Fitting a minibinder to bacterial RecT

A methionine on one of RecT's helices, its long, flexible side chain ending in a thioether, lies amid the surface studied here. RecT is a bacterial recombination protein, and the site spans helices, strands and loops. The binder is a helical protein of 77 residues. All structures and binding effects described here are predicted by computer, not measured in a laboratory.

The target sequence, which may be one domain of RecT: MTADRMIRIVTTEIRKNPELAGCNQQSFIGSVVQCSQLGLEPGNALGHAYLLPFNKNKKNPQTGKWEVVSKDVQLIIGYRGMIDLARRSGQIVSISARTVRDGDNFHFEYGLNESLTHIPGENEDSPITHVYAVAKLKDGGIQFEVMTKNR

The starting binder: SLREERRRRAERILSGDDRELLYDFLRVAIFFQRAILIVSPDDAARVRVEVLQEADPSTSAEEIIERSREKIRELLQ

The two are predicted to dock like this:
């Protein structure tokens, strides 16, 4: 990364979020370098990575009050950035997400014999009852997560 | 530091050498990938950021998911 590119990124991020100008410069530069090392771009429309100010607080032993002792910039990897990094690991066959509606044939189990079966019905106007995502890995591993609308 | 620990985890994911960490990372990622079907993508992104601001490197994927689920439930009320 060149100094010119670093300056452009820092200037652009401060324009988007002026609080960053008050943060520790080494932490800001370090966070930008980390984005570059991971091949992530901060503040893009896709929400892959965020550079955010964090206050560090410490209790003043003389007054007993909590005080901000530093403002640091930290990299937060957004969920789309997490998907991107996982895909770039070379281990992912597919990642998908779907809604389940009332009237669908839907069953799932966790535990030692995990399973998920979903056969959509002719019910496009029915309320959503569940949402789920499935990740399939090259080694044959499968990860899925189910959420009910009420939980 | 927290920032350095998060970076090391991301690099281990990219290497593909740590299967357990990849599974934990995927569980969190697909939790949010499905959440955007019932809340806005902006709300899901905000929940992700809020949970991480409260967490430390020792916080398990299960705890991250549970805290995220609670915040999403509040949005759906």
């Amino acid at each position: 990364m060149t100094a010119d590119r670093m300056i452009r990124i820092v200037t652009t991020e401060i324009r988007k979020n002026p609080e960053l100008a008050g943060c520790n410069q080494q932490s800001f530069i370090g966070s930008v370098v980390q984005c570059s090392q991971l091949g992530l771009e901060p503040g893009n429309a896709l929400g892959h990575a965020y550079l955010l100010p964090f206050n560090k607080n410490k209790k003043n032993p003389q007054t007993g009050k909590w005080e901000v002792v530093s403002k640091d910039v930290q990299l937060i990897i957004g969920y789309r950035g997490m998907i991107d990094l996982a895909r770039r690991s070379g281990q992912i066959v597919s990642i998908s997400a779907r809604t389940v509606r009332d009237g669908d044939n839907f069953h799932f189990e966790y535990g030692l014999n995990e399973s998920l079966t979903h056969i959509p019905g002719e019910n496009e106007d029915s309320p959503i009852t569940h949402v789920y995502a499935v990740a399939k890995l090259k080694d044959g591993g499968i990860q899925f997560e189910v959420m009910t609308k009420n939980r | 530091s927290l920032r350095e620990e998060r970076r090391r985890r991301a690099e281990r994911i990219l290497s593909g050498d740590d299967r357990e960490l990849l599974y934990d990372f995927l569980r969190v990622a697909i939790f949010f990938q499905r959440a955007i079907l019932i809340v806005s993508p902006d709300d899901a992104a905000r929940v992700r950021v809020e949970v991480l601001q409260e967490a430390d490197p020792s916080t398990s994927a299960e705890e991250i998911i549970e805290r995220s689920r609670e915040k999403i439930r509040e949005l759906l009320q």

Each variant is made from and compared with the parent, meaning the best design so far. Mutations are always in the binder.

Ala29, in the binder's second helix, rests against that methionine, the target's Met82. Should Ala29Trp be avoided? Yes, predicted binding drops sharply. The variant has no reliable bound structure, so its contacts are unknown. Probably the large indole ring cannot fit where a methyl group sat.

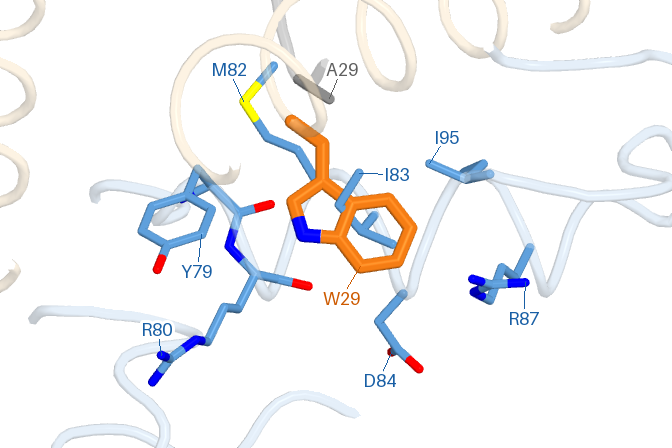
Ala29Trp laid onto the parent's pose near the target's Met82 and Ile83, with the old side chain gray, the new one orange and target residues blue. These views use one predicted model apiece and draw its polar contacts as dashes; only those that persist from model to model count as bonds in the text.

Arg3, in the first helix, lies against the target's Gln34. Is the Arg3Gln variant worth pursuing? Yes, it is predicted to bind better, and it becomes the parent. Gln3 hydrogen-bonds to the target's Ser31, Gln34 and the backbone of Leu75, and touches Gln74. An amide both donates and accepts hydrogen bonds, which likely suits this polar, uncharged patch.

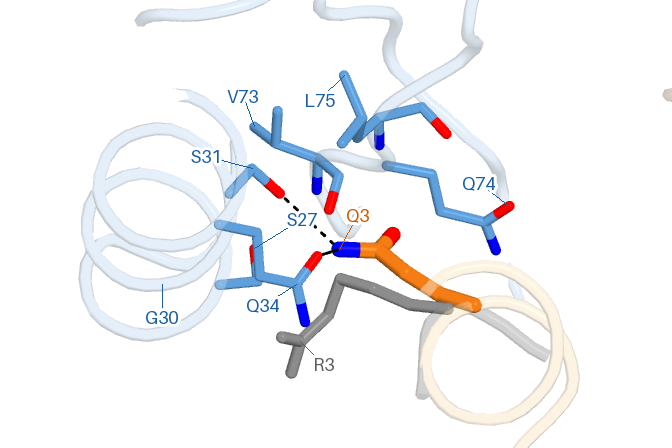
Arg3Gln with the target's Ser31, Gln34, Gln74 and Leu75.

In the second helix, Leu22 contacts the target's Ala86, Gln91 and Leu137, while Leu37 meets its Ala97, Arg98, Thr99 and Val131. Is the expected effect of Leu22Phe/Leu37Ile on affinity enhancing, neutral or detrimental? Detrimental. Phe22 adds the target's Ile92, but Ile37 loses Thr99, and the binder's Ile30 leaves the target's Ala133. Either new shape may disturb the fit, and the two cannot be judged separately.

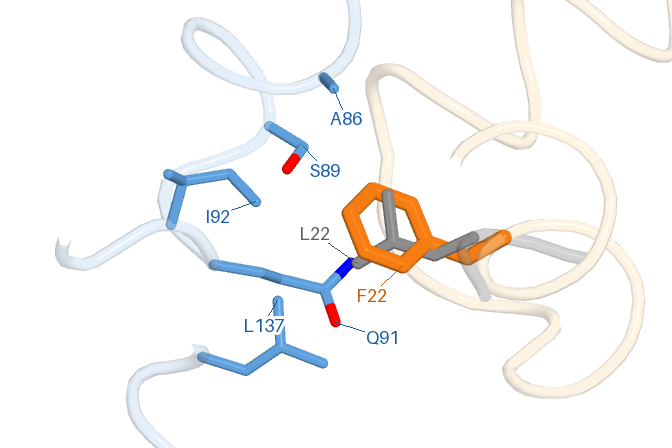
Leu22Phe with the target's Ala86, Gln91, Ile92 and Leu137.

Gln53, in the third helix, leans on the target's Phe54. Is the binder with Gln53Glu weaker or stronger? Weaker, by prediction. Glu53 keeps that contact, and the binder's Tyr23 even gains a hydrogen bond to the target's Asp139. The contacts do not explain the loss, though a charge beside an aromatic ring may be costly.

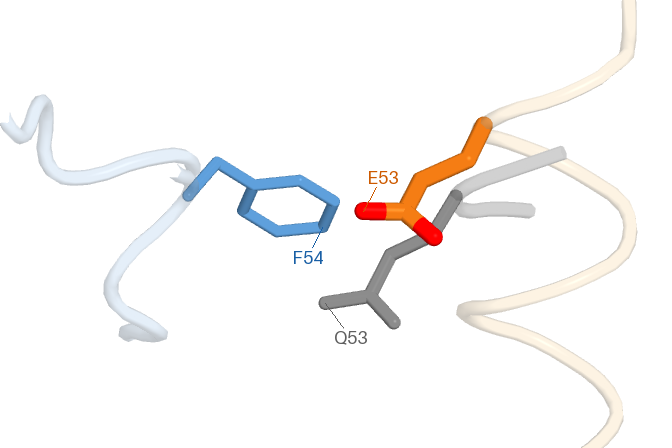
Gln53Glu beside the target's Phe54.

Arg27, in the second helix, touches the target's Gln143 and forms a salt bridge with its Glu145. Should Arg27Gln be avoided? Not necessarily; predicted binding is about the same, and the parent stays. Gln27 hydrogen-bonds to Glu145, so a neutral polar partner seems able to stand in for the charged one.

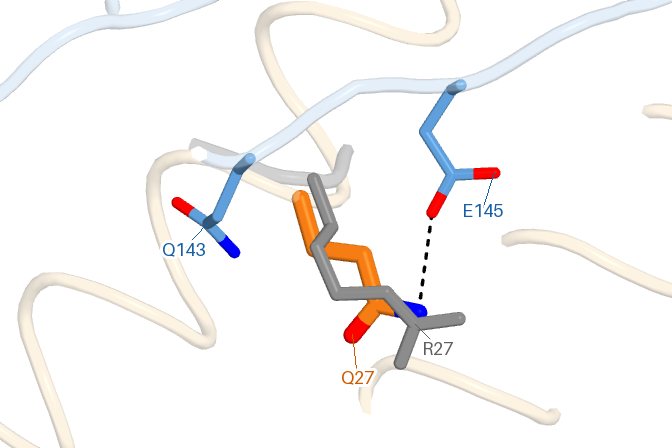
Arg27Gln with the target's Gln143 and Glu145.

Leu26, midway along the second helix, nestles among the target's Ala86, Ile92, Ala135 and Leu137. Does Leu26Phe deserve pursuing? No, it is predicted to bind far worse. Phe26 loses Ala135, and the binder's Leu22 loses the target's Leu137. This hydrophobic pocket appears to suit a branched aliphatic chain better than a broad, rigid ring.

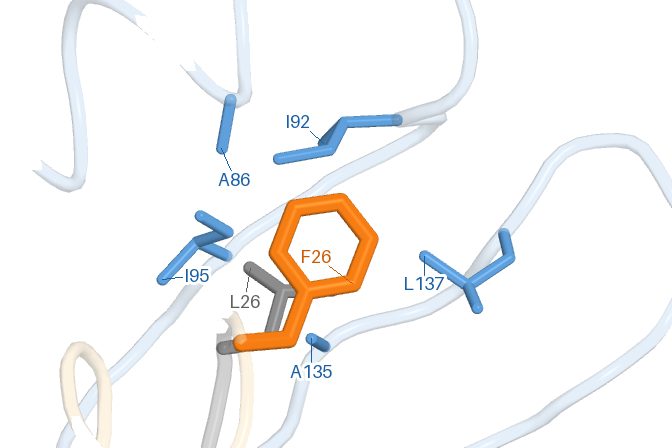
Leu26Phe among the target's Ala86, Ile92, Ala135 and Leu137.

Ile30, a helical turn further on, covers the target's Ala133, Gln143, Phe144 and Glu145, and Arg73, in the fourth helix, touches its Arg151. How should the predicted effect of Ile30Glu/Arg73Ile be classed? Strongly detrimental. No dependable complex emerges. Burying a carboxylate near the target's Glu145 is a plausible cause, although Arg73Ile may contribute.

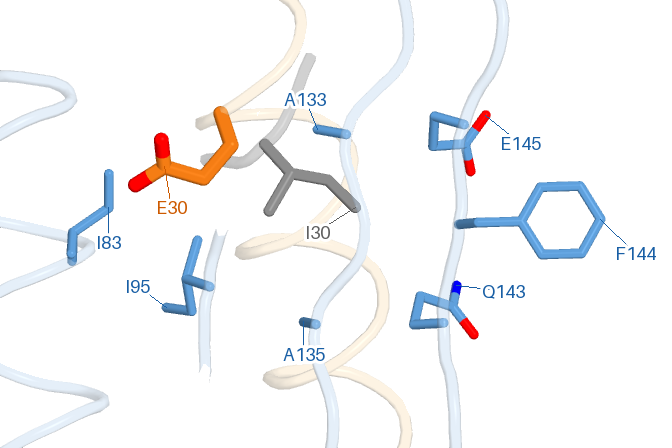
Ile30Glu overlaid on the parent's pose, with the target's Ala133, Gln143, Phe144 and Glu145.

Ile36, late in the second helix, sits against the target's Tyr79. Does Ile36Leu make the binder weaker or stronger? Weaker, in the prediction. Leu36 still meets Tyr79, but the binder's Arg69 now lies close to the target's Arg151. The altered branching may shift the binder enough to bring these positive charges together.

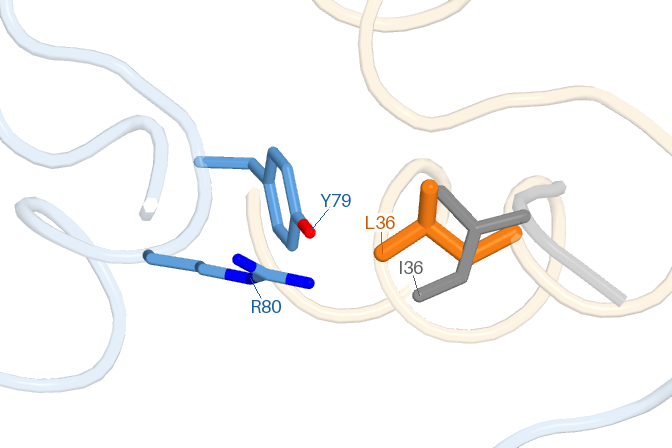
Ile36Leu with the target's Tyr79 and Arg80.

Tyr23, early in the second helix, lies over the target's Leu137 and Gln143. Is Tyr23Val one to avoid? Not necessarily; it is computed to be about neutral, and the parent is unchanged. Val23 retains only Gln143, which the binder's Arg27 no longer touches. The aromatic ring seems dispensable here.

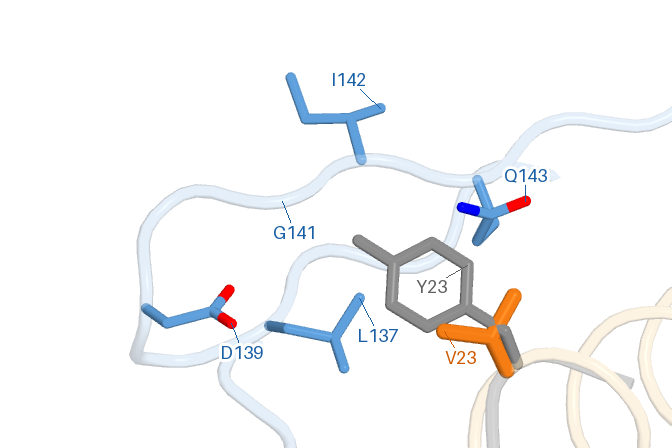
Tyr23Val near the target's Leu137, Asp139 and Gln143.

Glu11, in the first helix, only grazes the target's Leu38, while Phe25, in the second, presses on its Met82 and Leu85. Is Glu11Gly/Phe25Gln worth pursuing? No, predicted binding is worse. Gly11 remains marginal and Gln25 loses Leu85, despite new contacts elsewhere. An amide probably covers this greasy surface less well than a ring, but glycine could also loosen the first helix.

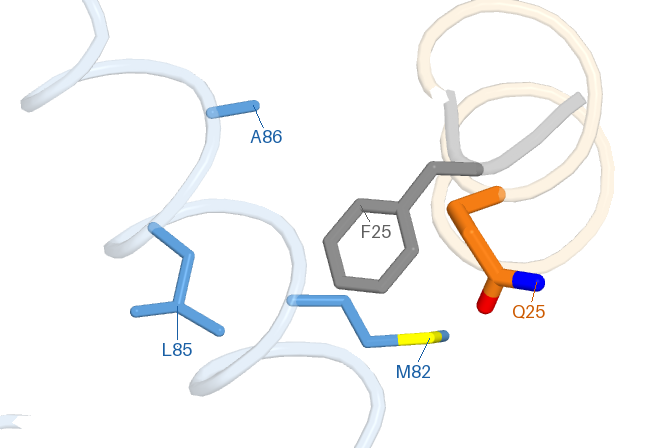
Phe25Gln with the target's Met82, Leu85 and Ala86.

Ile13, in the first helix, contacts the target's Leu85, and Val28, in the second, contacts its Met82. Is Ile13Lys/Val28Leu enhancing, neutral or detrimental? Heavily detrimental to predicted affinity. The variant cannot be placed on the target with confidence. A charge against Leu85, extra bulk against Met82, or both could be responsible.

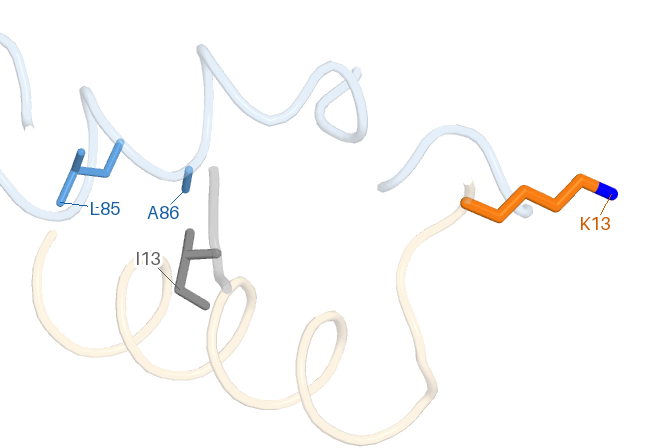
Ile13Lys superimposed on the parent's pose beside the target's Leu85 and Ala86.

In the first helix, Glu4 just brushes the target's Gln34, and Arg6 makes only slight contact with its Gln74 and Ile76. Weaker or stronger: the binder with Glu4Thr/Arg6Gln? It is predicted to be stronger, and both mutations pass into the new parent. Thr4 has no consistent target contact, whereas Gln6 hydrogen-bonds to the backbone of the target's Leu75 and Ile77 and rests on Ile77. An amide pairing with an exposed strand edge is an attractive explanation, but neither mutation is tested alone.

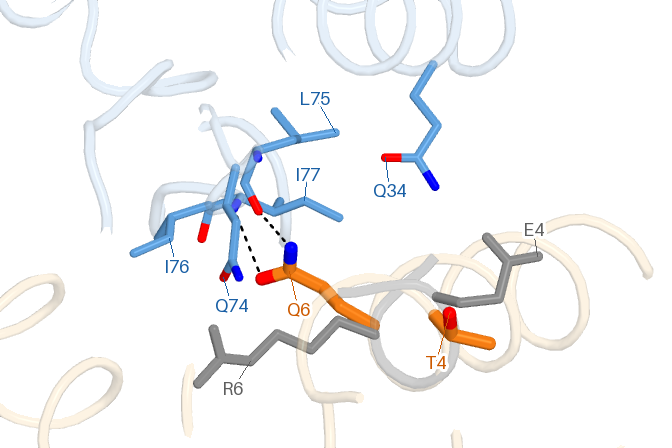
Arg6Gln and Glu4Thr with the target's Gln34, Gln74, Leu75, Ile76 and Ile77.

Leu14, toward the end of the first helix, lies against the target's Leu85 and Arg88. Should Leu14Asp be avoided? Yes, expected binding falls steeply. Asp14 hardly reaches Leu85, Arg88 or Ser89, and makes no salt bridge with the arginine. The short, charged side chain probably forfeits leucine's hydrophobic packing and gains nothing in return.

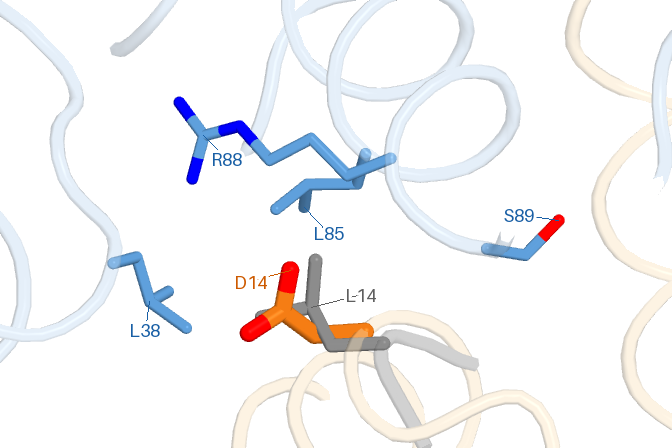
Leu14Asp near the target's Leu38, Leu85, Arg88 and Ser89.

In the parent, Leu14 still meets the target's Leu85 and Arg88, and Arg27 meets its Gln143 and Glu145. Is Leu14Phe/Arg27Ile worth following up? No, it is predicted to bind much worse. No trustworthy bound structure results. The ring may be too bulky at position 14, and isoleucine, unlike arginine or glutamine, cannot hydrogen-bond to Glu145 through its side chain. The blame cannot be apportioned.

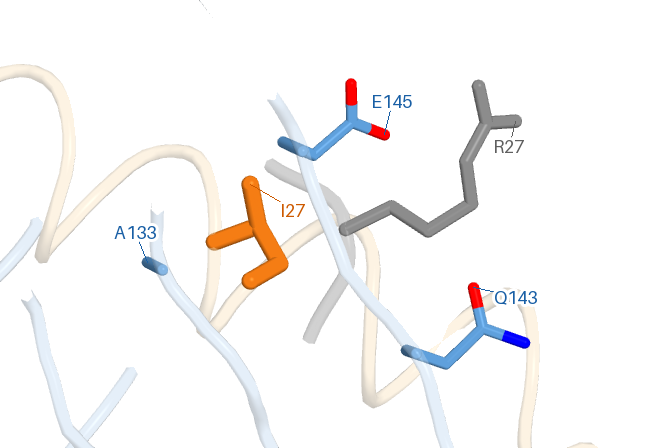
Arg27Ile laid onto the parent's pose with the target's Ala133, Gln143 and Glu145.

The binder's Ala29 touches the target's Met82, and its Leu52, in the third helix, touches the target's Ile76. Which class fits the predicted effect of Ala29Tyr/Leu52Asp? Detrimental, by a wide margin. Tyr29 contacts the target's Ile83 and Ile95 instead, while Asp52 moves to Gly78 and hydrogen-bonds to the backbone of Tyr79. The binder's Leu22 and Leu26 lose the target's Ala86, and its Phe25 loses Leu85. The large ring may displace the second helix, though giving up the hydrophobic Leu52 could matter too.

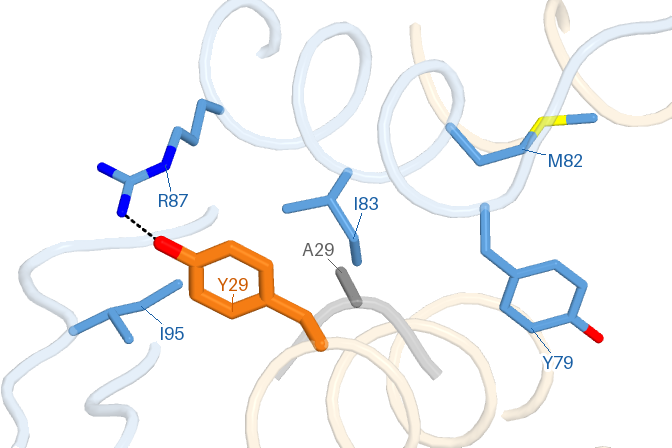
Ala29Tyr among the target's Tyr79, Met82, Ile83 and Ile95.

Arg7, in the first helix, lies along the target's Gln34 and hydrogen-bonds to its Gln37. Is the Arg7Ser binder weaker or stronger? Neither; predicted binding barely changes, so the parent is retained. Ser7 hydrogen-bonds to Gln34, suggesting that a small polar group serves here about as well as a long charged one.

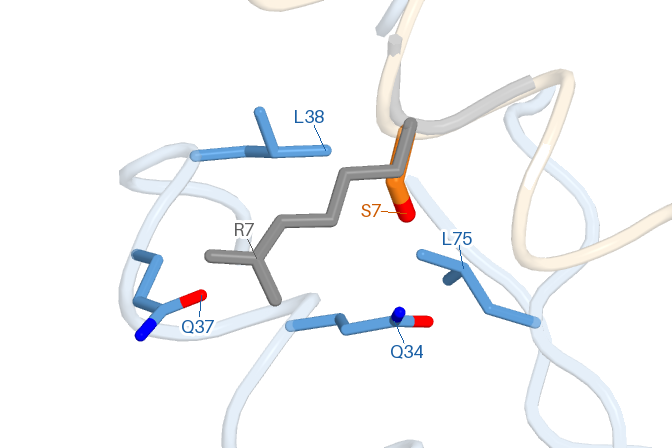
Arg7Ser with the target's Gln34, Gln37 and Leu38.

Arg48, in the third helix, hydrogen-bonds to the backbone of the target's Ile77 and lies across Met82. Should Arg48Val be avoided? Yes, modelled binding drops greatly. Val48 only skims the target's Gly78 and Tyr79, while the binder's Leu26 and Ile36 lose the target's Ala86 and Tyr79, respectively. Arginine apparently provides both reach and a hydrogen-bonding tip, and valine offers neither.

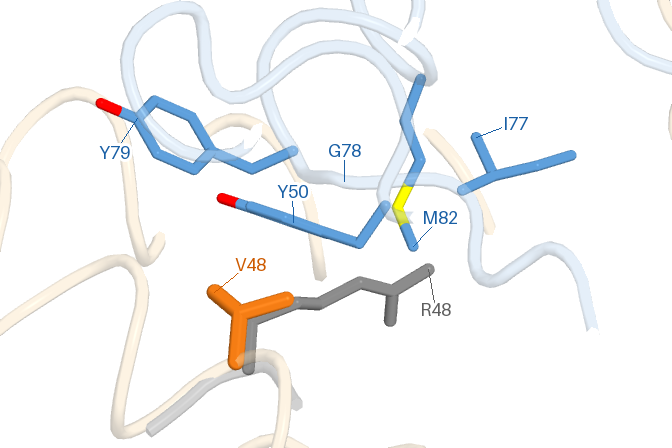
Arg48Val near the target's Ile77, Gly78, Tyr79 and Met82.

The binder's Arg34, in the second helix, stretches over the target's Val131, Tyr132, Glu145, Val146 and Met147, hydrogen-bonding to the backbone of Glu145. Is Arg34Ala worth pursuing? Yes, it is predicted to bind better, and it becomes the parent. Ala34 sits on the target's Val131, Tyr132 and Ala133. The binder's Ala29, Ile30 and Phe31 gain the target's Ile83, Ala135 and Glu145, respectively, though its Ile38 leaves Met147. Removing the long side chain probably lets the helix settle closer to the strands, outweighing the lost hydrogen bond.

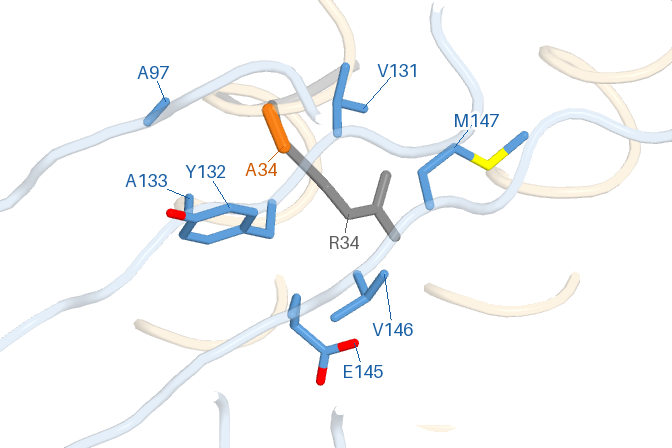
Arg34Ala with the target's Val131, Tyr132, Ala133, Glu145 and Met147.

Ala29 now contacts both Met82 and Ile83 of the target. Is Ala29Glu enhancing, neutral or detrimental for predicted affinity? Markedly detrimental. Glu29 forms a salt bridge with the target's Arg87 but loses Met82, and the binder's Gln6 loses its hydrogen bond to the target's Leu75 and its packing against Ile77. As with tryptophan and tyrosine, the likely problem is too much side chain for the space.

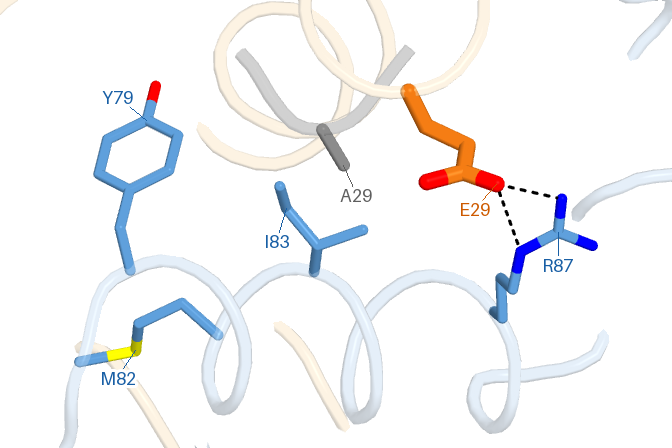
Ala29Glu with the target's Met82, Ile83 and Arg87.

The best design overall carries Arg3Gln/Glu4Thr/Arg6Gln/Arg34Ala. It is predicted to bind far better than the starting binder, and its interface is modelled with confidence.

Its sequence: SLQTEQRRRAERILSGDDRELLYDFLRVAIFFQAAILIVSPDDAARVRVEVLQEADPSTSAEEIIERSREKIRELLQ

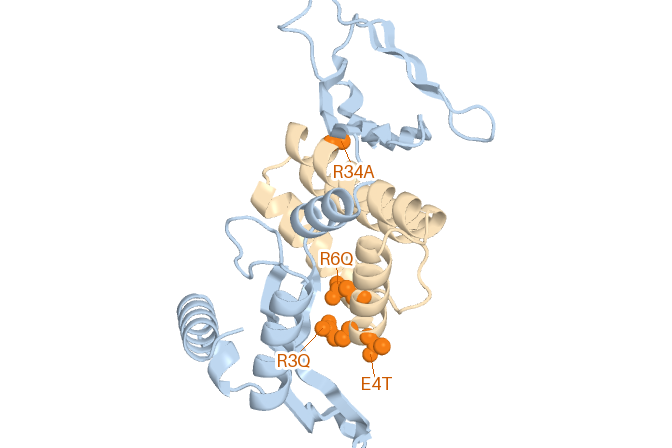
The whole final complex, with the target pale blue, the binder pale orange and the side chains that differ from the start shown as orange spheres.

For this target, the predictions favor a closely fitted, largely hydrophobic second helix. Binder position 26 favors leucine in the pocket formed by the target's Ala86, Ile92, Ala135 and Leu137, and position 36 favors isoleucine over leucine against its Tyr79. Positions 29 and 34 do best with alanine, facing the target's Met82 and Ile83 and its Val131 to Ala133, respectively. In the first helix, Leu14 supplies hydrophobic cover for the target's Leu85. The binder's Ile13, Leu22, Phe25, Val28, Ile30, Leu37 and Leu52 also look worth keeping, though they are changed only in paired mutations.

Around this core, the predictions favor polar groups that reach the backbone of the target's Leu75 and Ile77: glutamine at binder position 3, glutamine at 6 (tested only with Thr4) and arginine at 48. Neutral Gln53 is preferred to glutamate. There is more freedom at binder positions 7, 23 and 27, which tolerate serine, valine and glutamine, respectively. The predictions argue against large rings in tight spaces, charges on hydrophobic patches, and any new salt bridge that comes at the expense of close packing.